# Tuning a minibinder against osmotically inducible protein C

The target was osmotically inducible protein C from Bacillota, and the sequence used may represent a single domain of it. The site was a mostly helical surface, rich in lysines, with several hydrophobic side chains among them.

Target sequence: MNYTLTETGAFTTRFEFGDLTVSGNAEIGFRPYQLLVSAVAVCSGGVLKKILEKKRIVFTDISFTADVERDPAQVDKITKIAVHFVVTGTGLKQEVLEKSLHMATKNCSMVESVKDSIIVTETIEAKEA

The starting minibinder, 85 residues long: GMSRDEFFDDAFDAFDEWRDRYGNFAELQNFFDFLARRQADRGRDSRIARRLAERAERRGPFADFDDFIDFLFDSAEELFEELAR

A model of the two together, with the target as the first chain:
């Protein structure tokens, strides 16, 4: 990966699906912490989606929110990431979703990469379509 | 024997236990022998798990967890279909 400085003062690189522009200044690029949190949540979501599909669970949507805690005394270190998944479908069973998420969380490389420094919690709920 | 859904539910419980016991560095291929032994120790039908262990050995190592999940579900479903005949 190669990064260059933009004229606005952000750093940019080209990935397969487009340019990624990052800055601590939210007016000129995505902030670094947003990328870290997104990597954790999307990785877990991808594994969850795969498991639900293999179980032949029919859903119309998977969405999630991520709540982040940072510690100003530690240079705004991310200390906690809480991800809440909502799976939309018909006749979804909460206990099946919870077991599927548990398996996804334990086998997500991004969660594994940060687990010694960041508390990651993940929860899930069924929503009727 | 176990139903399809009971088998996969049991396999997920076993996988969680296996990871807790042997850590993330244990090779995924070794899971199926563990699953078969665990089922037998609990008085459950271990024939599907034994067949999965044999298939895993013949195919070789898994590239990642995604590959492992594909194998677990796709191969077990084939074996359930064979038993239904």
């Amino acid at each position: 990966m190669n990064y260059t400085l933009t004229e606005t003062g952000a750093f940019t690189t080209r990935f397969e699906f487009g340019d990624l522009t990052v800055s601590g200044n939210a007016e000129i690029g995505f902030r670094p912490y947003q990328l870290l949190v997104s990597a954790v949540a999307v990785c877990s979501g991808g594994v969850l989606k795969k498991i639900l599909e293999k179980k032949r669970i029919v859903f119309t949507d998977i969405s999630f929110t991520a709540d982040v805690e940072r510690d100003p005394a530690q240079v705004d270190k991310i200390t906690k990431i809480a991800v809440h998944f909502v799976v939309t479908g018909t006749g979804l069973k909460q206990e099946v979703l919870e077991k599927s998420l548990h398996m996804a969380t334990k086998n997500c490389s991004m969660v594994e990469s940060v687990k010694d420094s960041i508390i990651v919690t993940e929860t899930i709920e069924a929503k009727e379509a | 024997g176990m139903s399809r859904d009971e088998f996969f539910d049991d396999a997920f419980d076993a996988f969680d236990e296996w990871r807790d016991r042997y850590g993330n560095f244990a090779e995924l291929q070794n899971f199926f022998d563990f699953l078969a032994r665990r089922q037998a120790d609990r008085g459950r039908d271990s024939r599907i798990a034994r067949r999965l262990a044999e298939r895993a050995e013949r195919r070789g190592p898994f590239a990642d967890f995604d590959d492992f999940i594909d194998f677990l579900f796709d191969s077990a479903e084939e074996l359930f279909e064979e038993l239904a005949r």

The binder met the site mainly through helices 1 and 4. Every structure and outcome here came from a computational prediction, not from an experiment. Each variant was made from the best design so far, the working design, and compared with it.

## The edge of the site at target Arg56

E77D, in binder helix 4, increased predicted affinity and was carried forward. Like the glutamate before it, Asp77 formed a salt bridge with target Arg56, while binder Arg4 gained a hydrogen bond to the backbone of target Lys55. The shorter acid may have let the neighbouring arginines settle into a better arrangement.

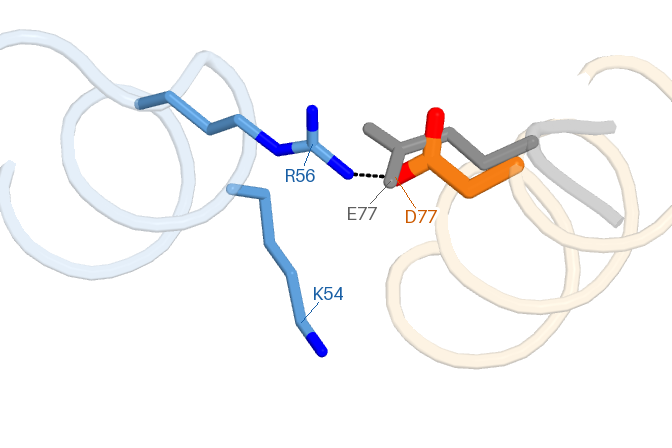
E77D beside target Lys54 and Arg56, with the old side chain in gray, the new one in orange and target residues in blue. The close-ups each come from a single predicted structure, whose polar contacts are dashed; a bond that most other predictions lack is treated as absent in the text.

With R4D, in helix 1, computed binding went down sharply. Arg4 had lain against target Arg56, despite their like charges, and hydrogen-bonded to the backbone of target Lys54 and Lys55. Asp4 made no lasting contact. An acid looks attractive beside this basic patch, but aspartate is short and cannot donate those hydrogen bonds, which probably mattered more than charge.

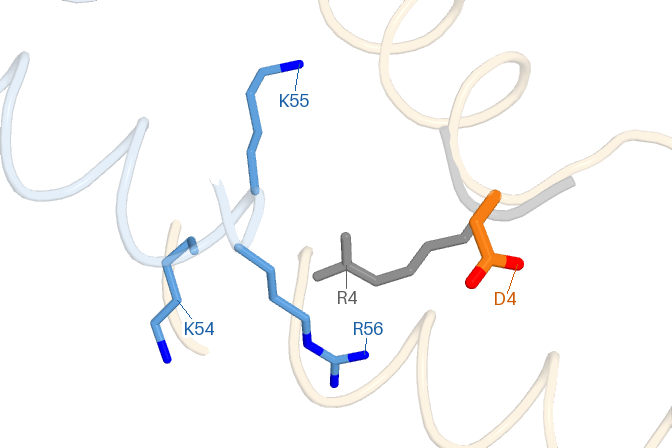
R4D with target Lys54, Lys55 and Arg56.

## Along helix 1

F15Y left predicted affinity about the same and was not kept. Either ring rested on target Met103 and Asn107. The tyrosine added a hydrogen bond to Asn107, and binder Arg19 came against target Lys106. The new bond may only have repaid the cost of taking a hydroxyl out of water.

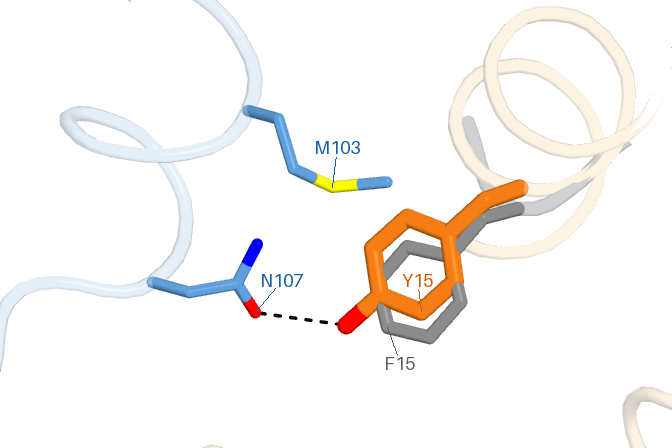
F15Y next to target Met103 and Asn107.

Computed binding hardly moved with Y22G, so Tyr22 stayed. Neither residue engaged the target steadily, but other contacts shifted. Binder Asp9 gained a backbone hydrogen bond with target Lys99 and binder Phe25 met target Asn107, while binder Asn24 lost its hydrogen bond to target Glu112. These effects may have cancelled.

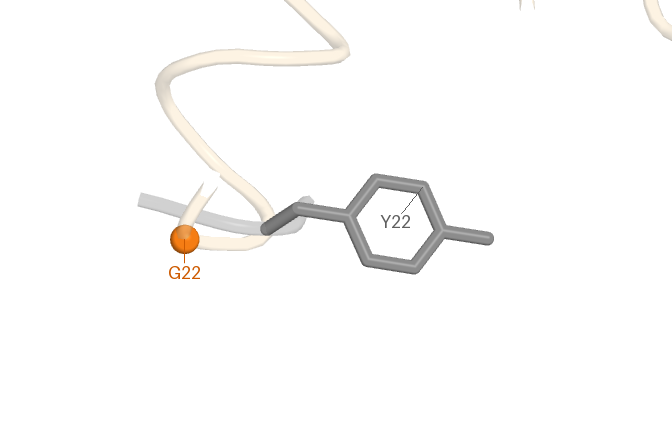
Y22G, with no target residue near enough to draw.

The F12L variant was inferior by the score. Phe12 had spanned target Ile51, Lys55, Lys99 and Met103, whereas leucine reached only Met103. Lysine has a long hydrocarbon stem beneath its charge, so these residues offer a broad greasy surface that the ring apparently covered better.

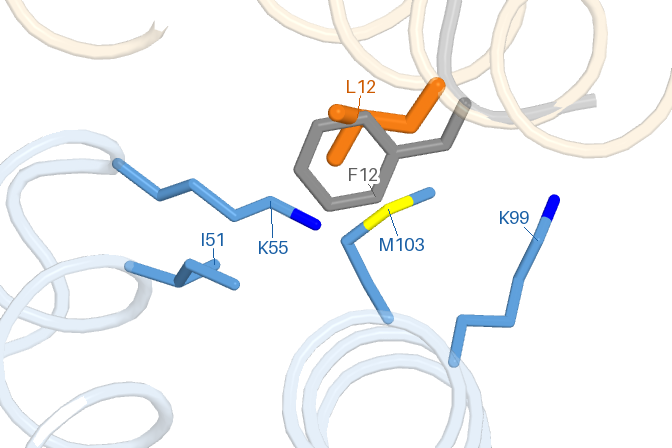
F12L among target Ile51, Lys55, Lys99 and Met103.

## The target's lysines

Predicted affinity was far lower with F73L, in helix 4. Phe73 had lain against target Lys54 and Lys55, and with leucine there the binder could not be placed reliably. Its new contacts were therefore uncertain, but hydrophobic character alone did not seem to replace a flat ring on those lysine stems.

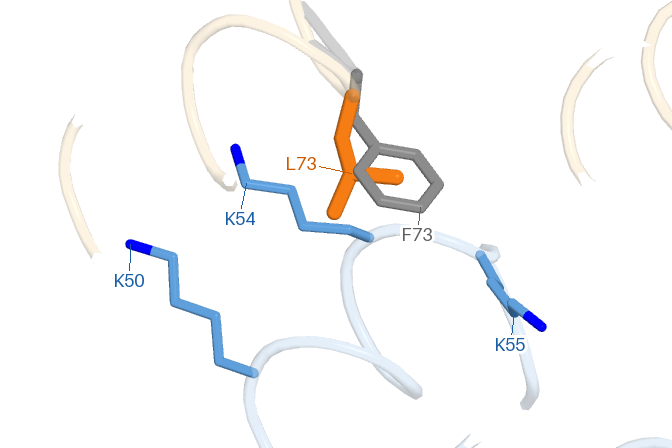
F73L, laid onto the earlier design's pose, with target Lys50, Lys54 and Lys55.

D20N, in helix 1, made little difference to computed binding and was set aside. Asp20 had formed a salt bridge with target Lys106, and the neutral asparagine found no regular partner. That bridge seemed dispensable, perhaps because binder Asp16 also paired with the same lysine.

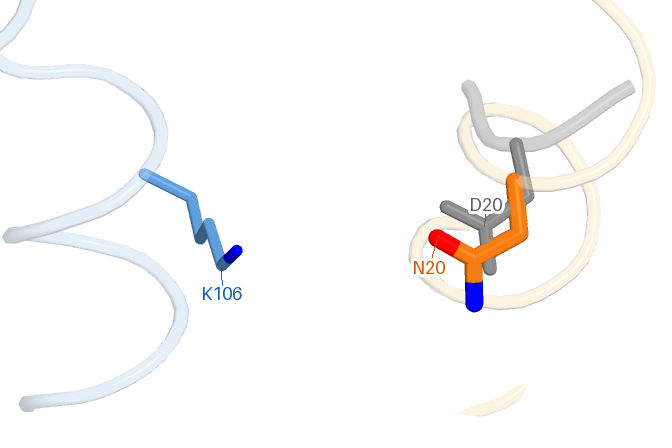
D20N near target Lys106.

F73E decreased predicted affinity greatly. The ring's packing on target Lys54 and Lys55 was removed, and again no trustworthy binding arrangement emerged. Glutamate could in principle have paired with either lysine. Taken with the leucine variant, this suggested that the position needed a broad aromatic face more than a complementary charge.

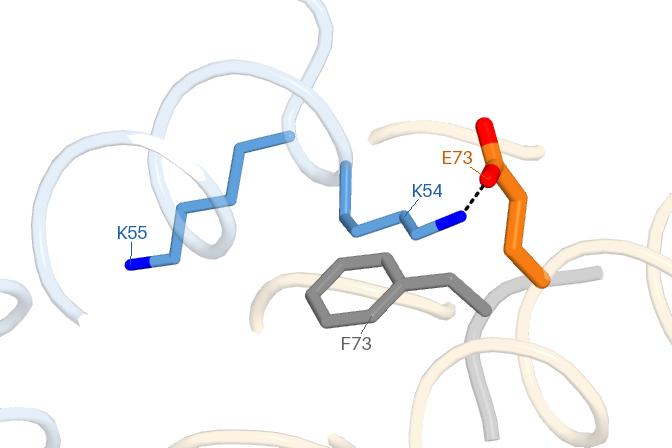
F73E with target Lys54 and Lys55.

## Around target Met103 and Asn107

Computed binding went down with F65H, in helix 4. Phe65 had nestled against target Val47, Met103 and Asn107; histidine kept only Asn107, to which it also hydrogen-bonded. Binder Phe15, Asp16 and Ile69 picked up packing on target Lys106, His102 and Asn107, respectively. These gains apparently did not make up for the smaller, polar ring losing touch with the valine and methionine.

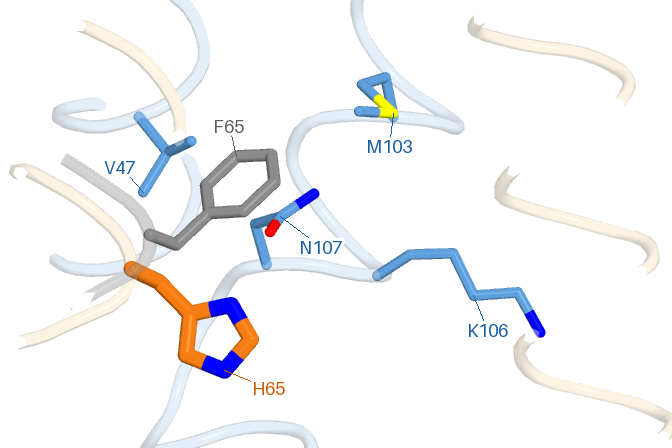
F65H among target Val47, Met103, Lys106 and Asn107.

R19Q, in helix 1, was superior by the score and joined E77D in the working design. By this stage Arg19 had only grazed target Asn107. Gln19 hydrogen-bonded to it and leaned on target Lys106, and binder Asp16 gained a backbone hydrogen bond with that lysine. A neutral amide probably fitted well because it could partner the asparagine without bringing a positive charge up to the lysine.

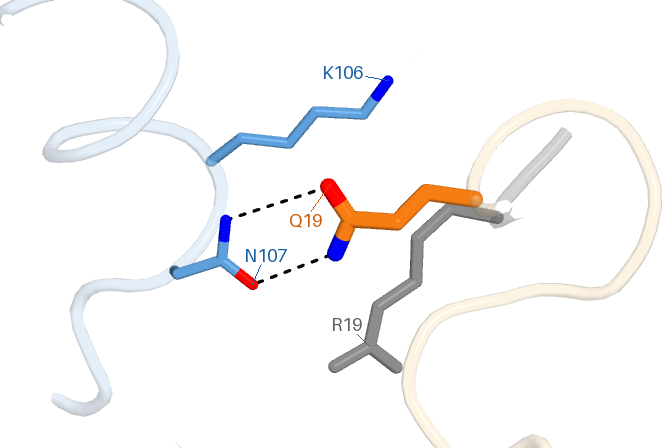
R19Q beside target Lys106 and Asn107.

F12L, repeated on this new working design, again gave lower predicted affinity. Leucine held on to target Met103 but gave up the ring's contacts with target Ile51, Lys55 and Lys99. The preference for the larger side chain thus held with either arginine or glutamine at binder position 19.

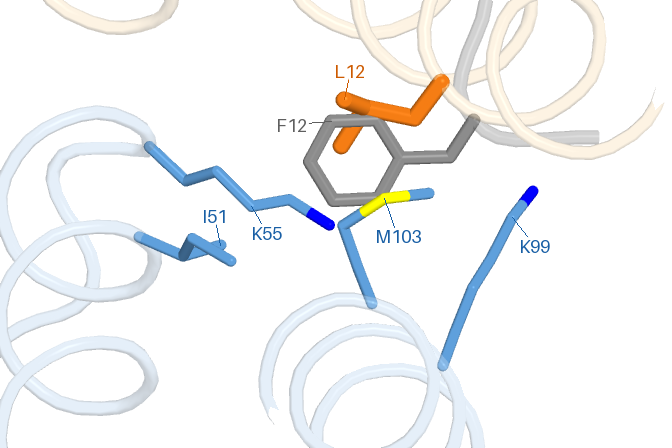
F12L with target Ile51, Lys55, Lys99 and Met103.

With Q19Y, predicted affinity decreased. Tyrosine still lay against target Lys106 but lacked the glutamine's hydrogen bond to target Asn107, although binder Phe15 gained packing there. Of the residues tried at position 19, glutamine seemed to have the best length and polar geometry for reaching that asparagine.

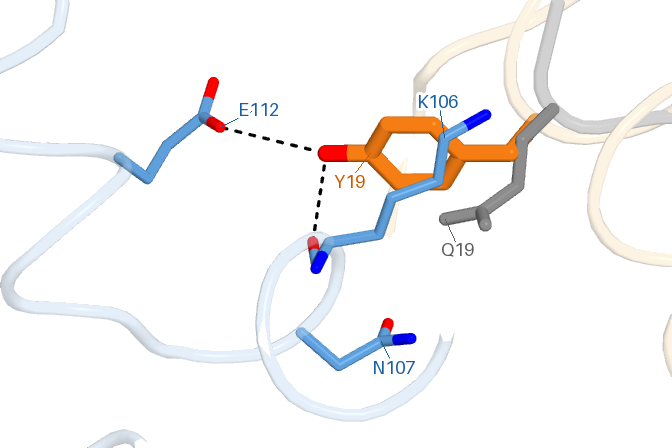
Q19Y near target Lys106, Asn107 and Glu112.

F25Y, in a binder loop, was about level by the score and was not adopted. Phe25 had no persistent contact with the target, whereas tyrosine formed a hydrogen bond to target Asn107. As at binder position 15, an extra bond to this residue was not enough to help.

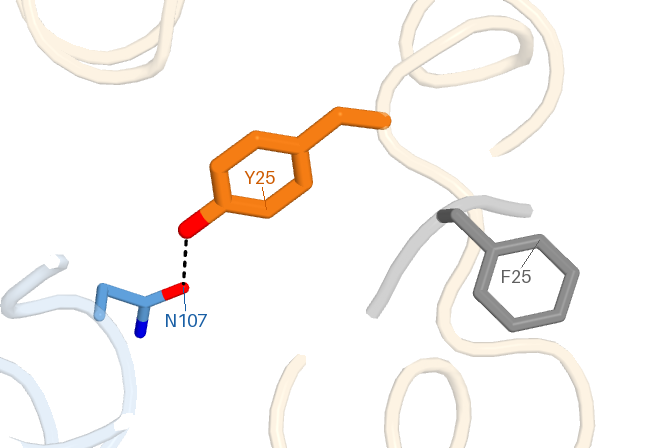
F25Y next to target Asn107.

## Target Arg56 and the far end of helix 4

R4V sent computed binding down steeply. Valine made no stable contact, losing both the packing on target Arg56 and the hydrogen bonds to the backbone of target Lys54 and Lys55. Since a neutral and an acidic replacement both fared badly, the likely cause was the loss of arginine's reach and hydrogen-bond donors.

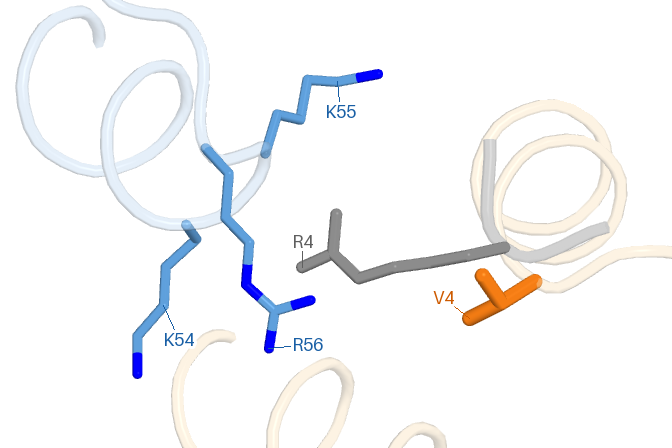
R4V with target Lys54, Lys55 and Arg56.

Predicted affinity was essentially unchanged by S75D, and the serine was retained. Neither side chain held a contact with the target. Extra negative charge seemed to offer little without a partner, even against so basic a site.

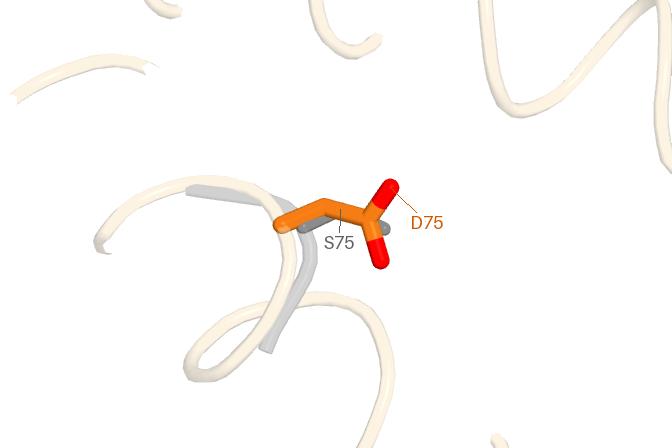
S75D, with no target residue close enough to show.

D77H proved inferior by the score. Histidine traded the salt bridge with target Arg56 for packing on it and a hydrogen bond to the backbone of target Lys54, and binder Glu81 took over the pairing with Arg56. Binder Arg4, however, lost its hydrogen bonds to the target backbone and its packing on Arg56. Together with E77D, this suggested that position 77 mattered partly through how well it accommodated Arg4.

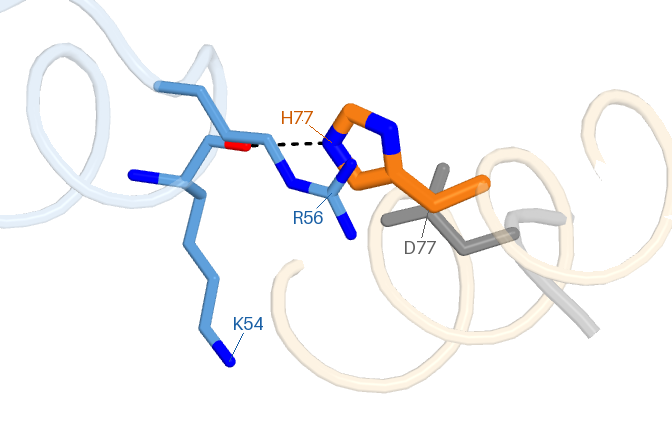
D77H beside target Lys54 and Arg56.

## Helix 4 at target Lys50, and helix 3

Computed binding held steady with I69L, which was not taken forward. Isoleucine and leucine both rested against target Lys50, so this contact appeared indifferent to where the side chain branched.

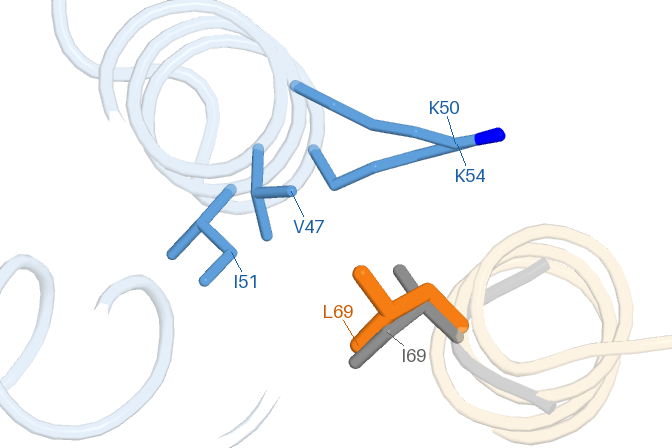
I69L among target Val47, Lys50, Ile51 and Lys54.

E54R, in binder helix 3, gave much the same predicted affinity and was not kept. Neither glutamate nor arginine engaged the target, which probably explained why reversing the charge had so little effect.

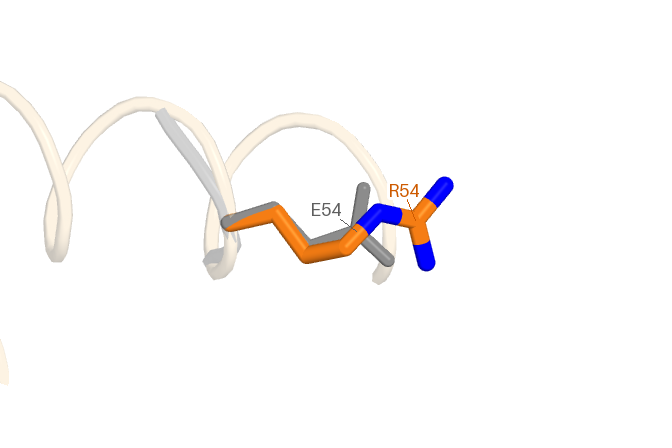
E54R in the binder, with no target residue within drawing range.

## The whole interface

The best design carried E77D/R19Q, and its predicted affinity was far higher than that of the starting design. Its interface was modelled with confidence.

Final sequence: GMSRDEFFDDAFDAFDEWQDRYGNFAELQNFFDFLARRQADRGRDSRIARRLAERAERRGPFADFDDFIDFLFDSADELFEELAR

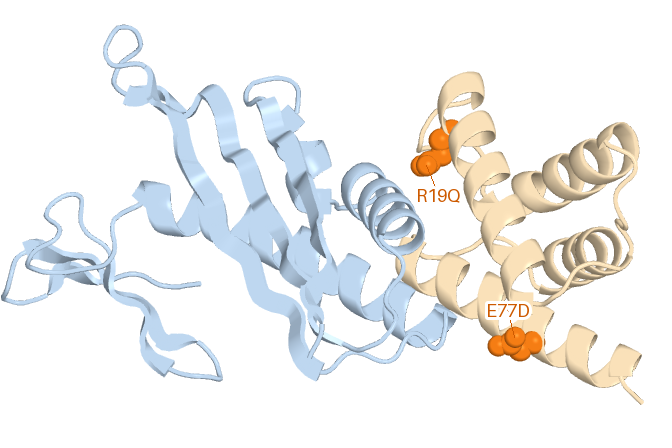
The final complex, with the target in pale blue, the binder in pale orange and the side chains changed by E77D/R19Q as orange spheres.

The predictions favored phenylalanine at binder positions 12, 65 and 73, covering target Val47, Ile51, Met103 and the nearby lysine stems. At one edge they favored binder Arg4, reaching the target backbone, together with a short acid at 77 facing target Arg56. At binder position 19 they preferred glutamine, a neutral amide against target Lys106 and Asn107.

Binder aspartates 9, 13, 16, 66, 70 and 74 paired with the target's lysines, but were never changed, so their individual worth remained untested. The salt bridge from binder Asp20 appeared optional, and position 69 accepted either isoleucine or leucine.

The changes to avoid, by these predictions, were smaller or polar replacements for those three phenylalanines, short side chains at position 4, histidine at 77 and tyrosine at 19. Extra hydroxyls near target Asn107 and added charges away from the contact surface brought no clear gain.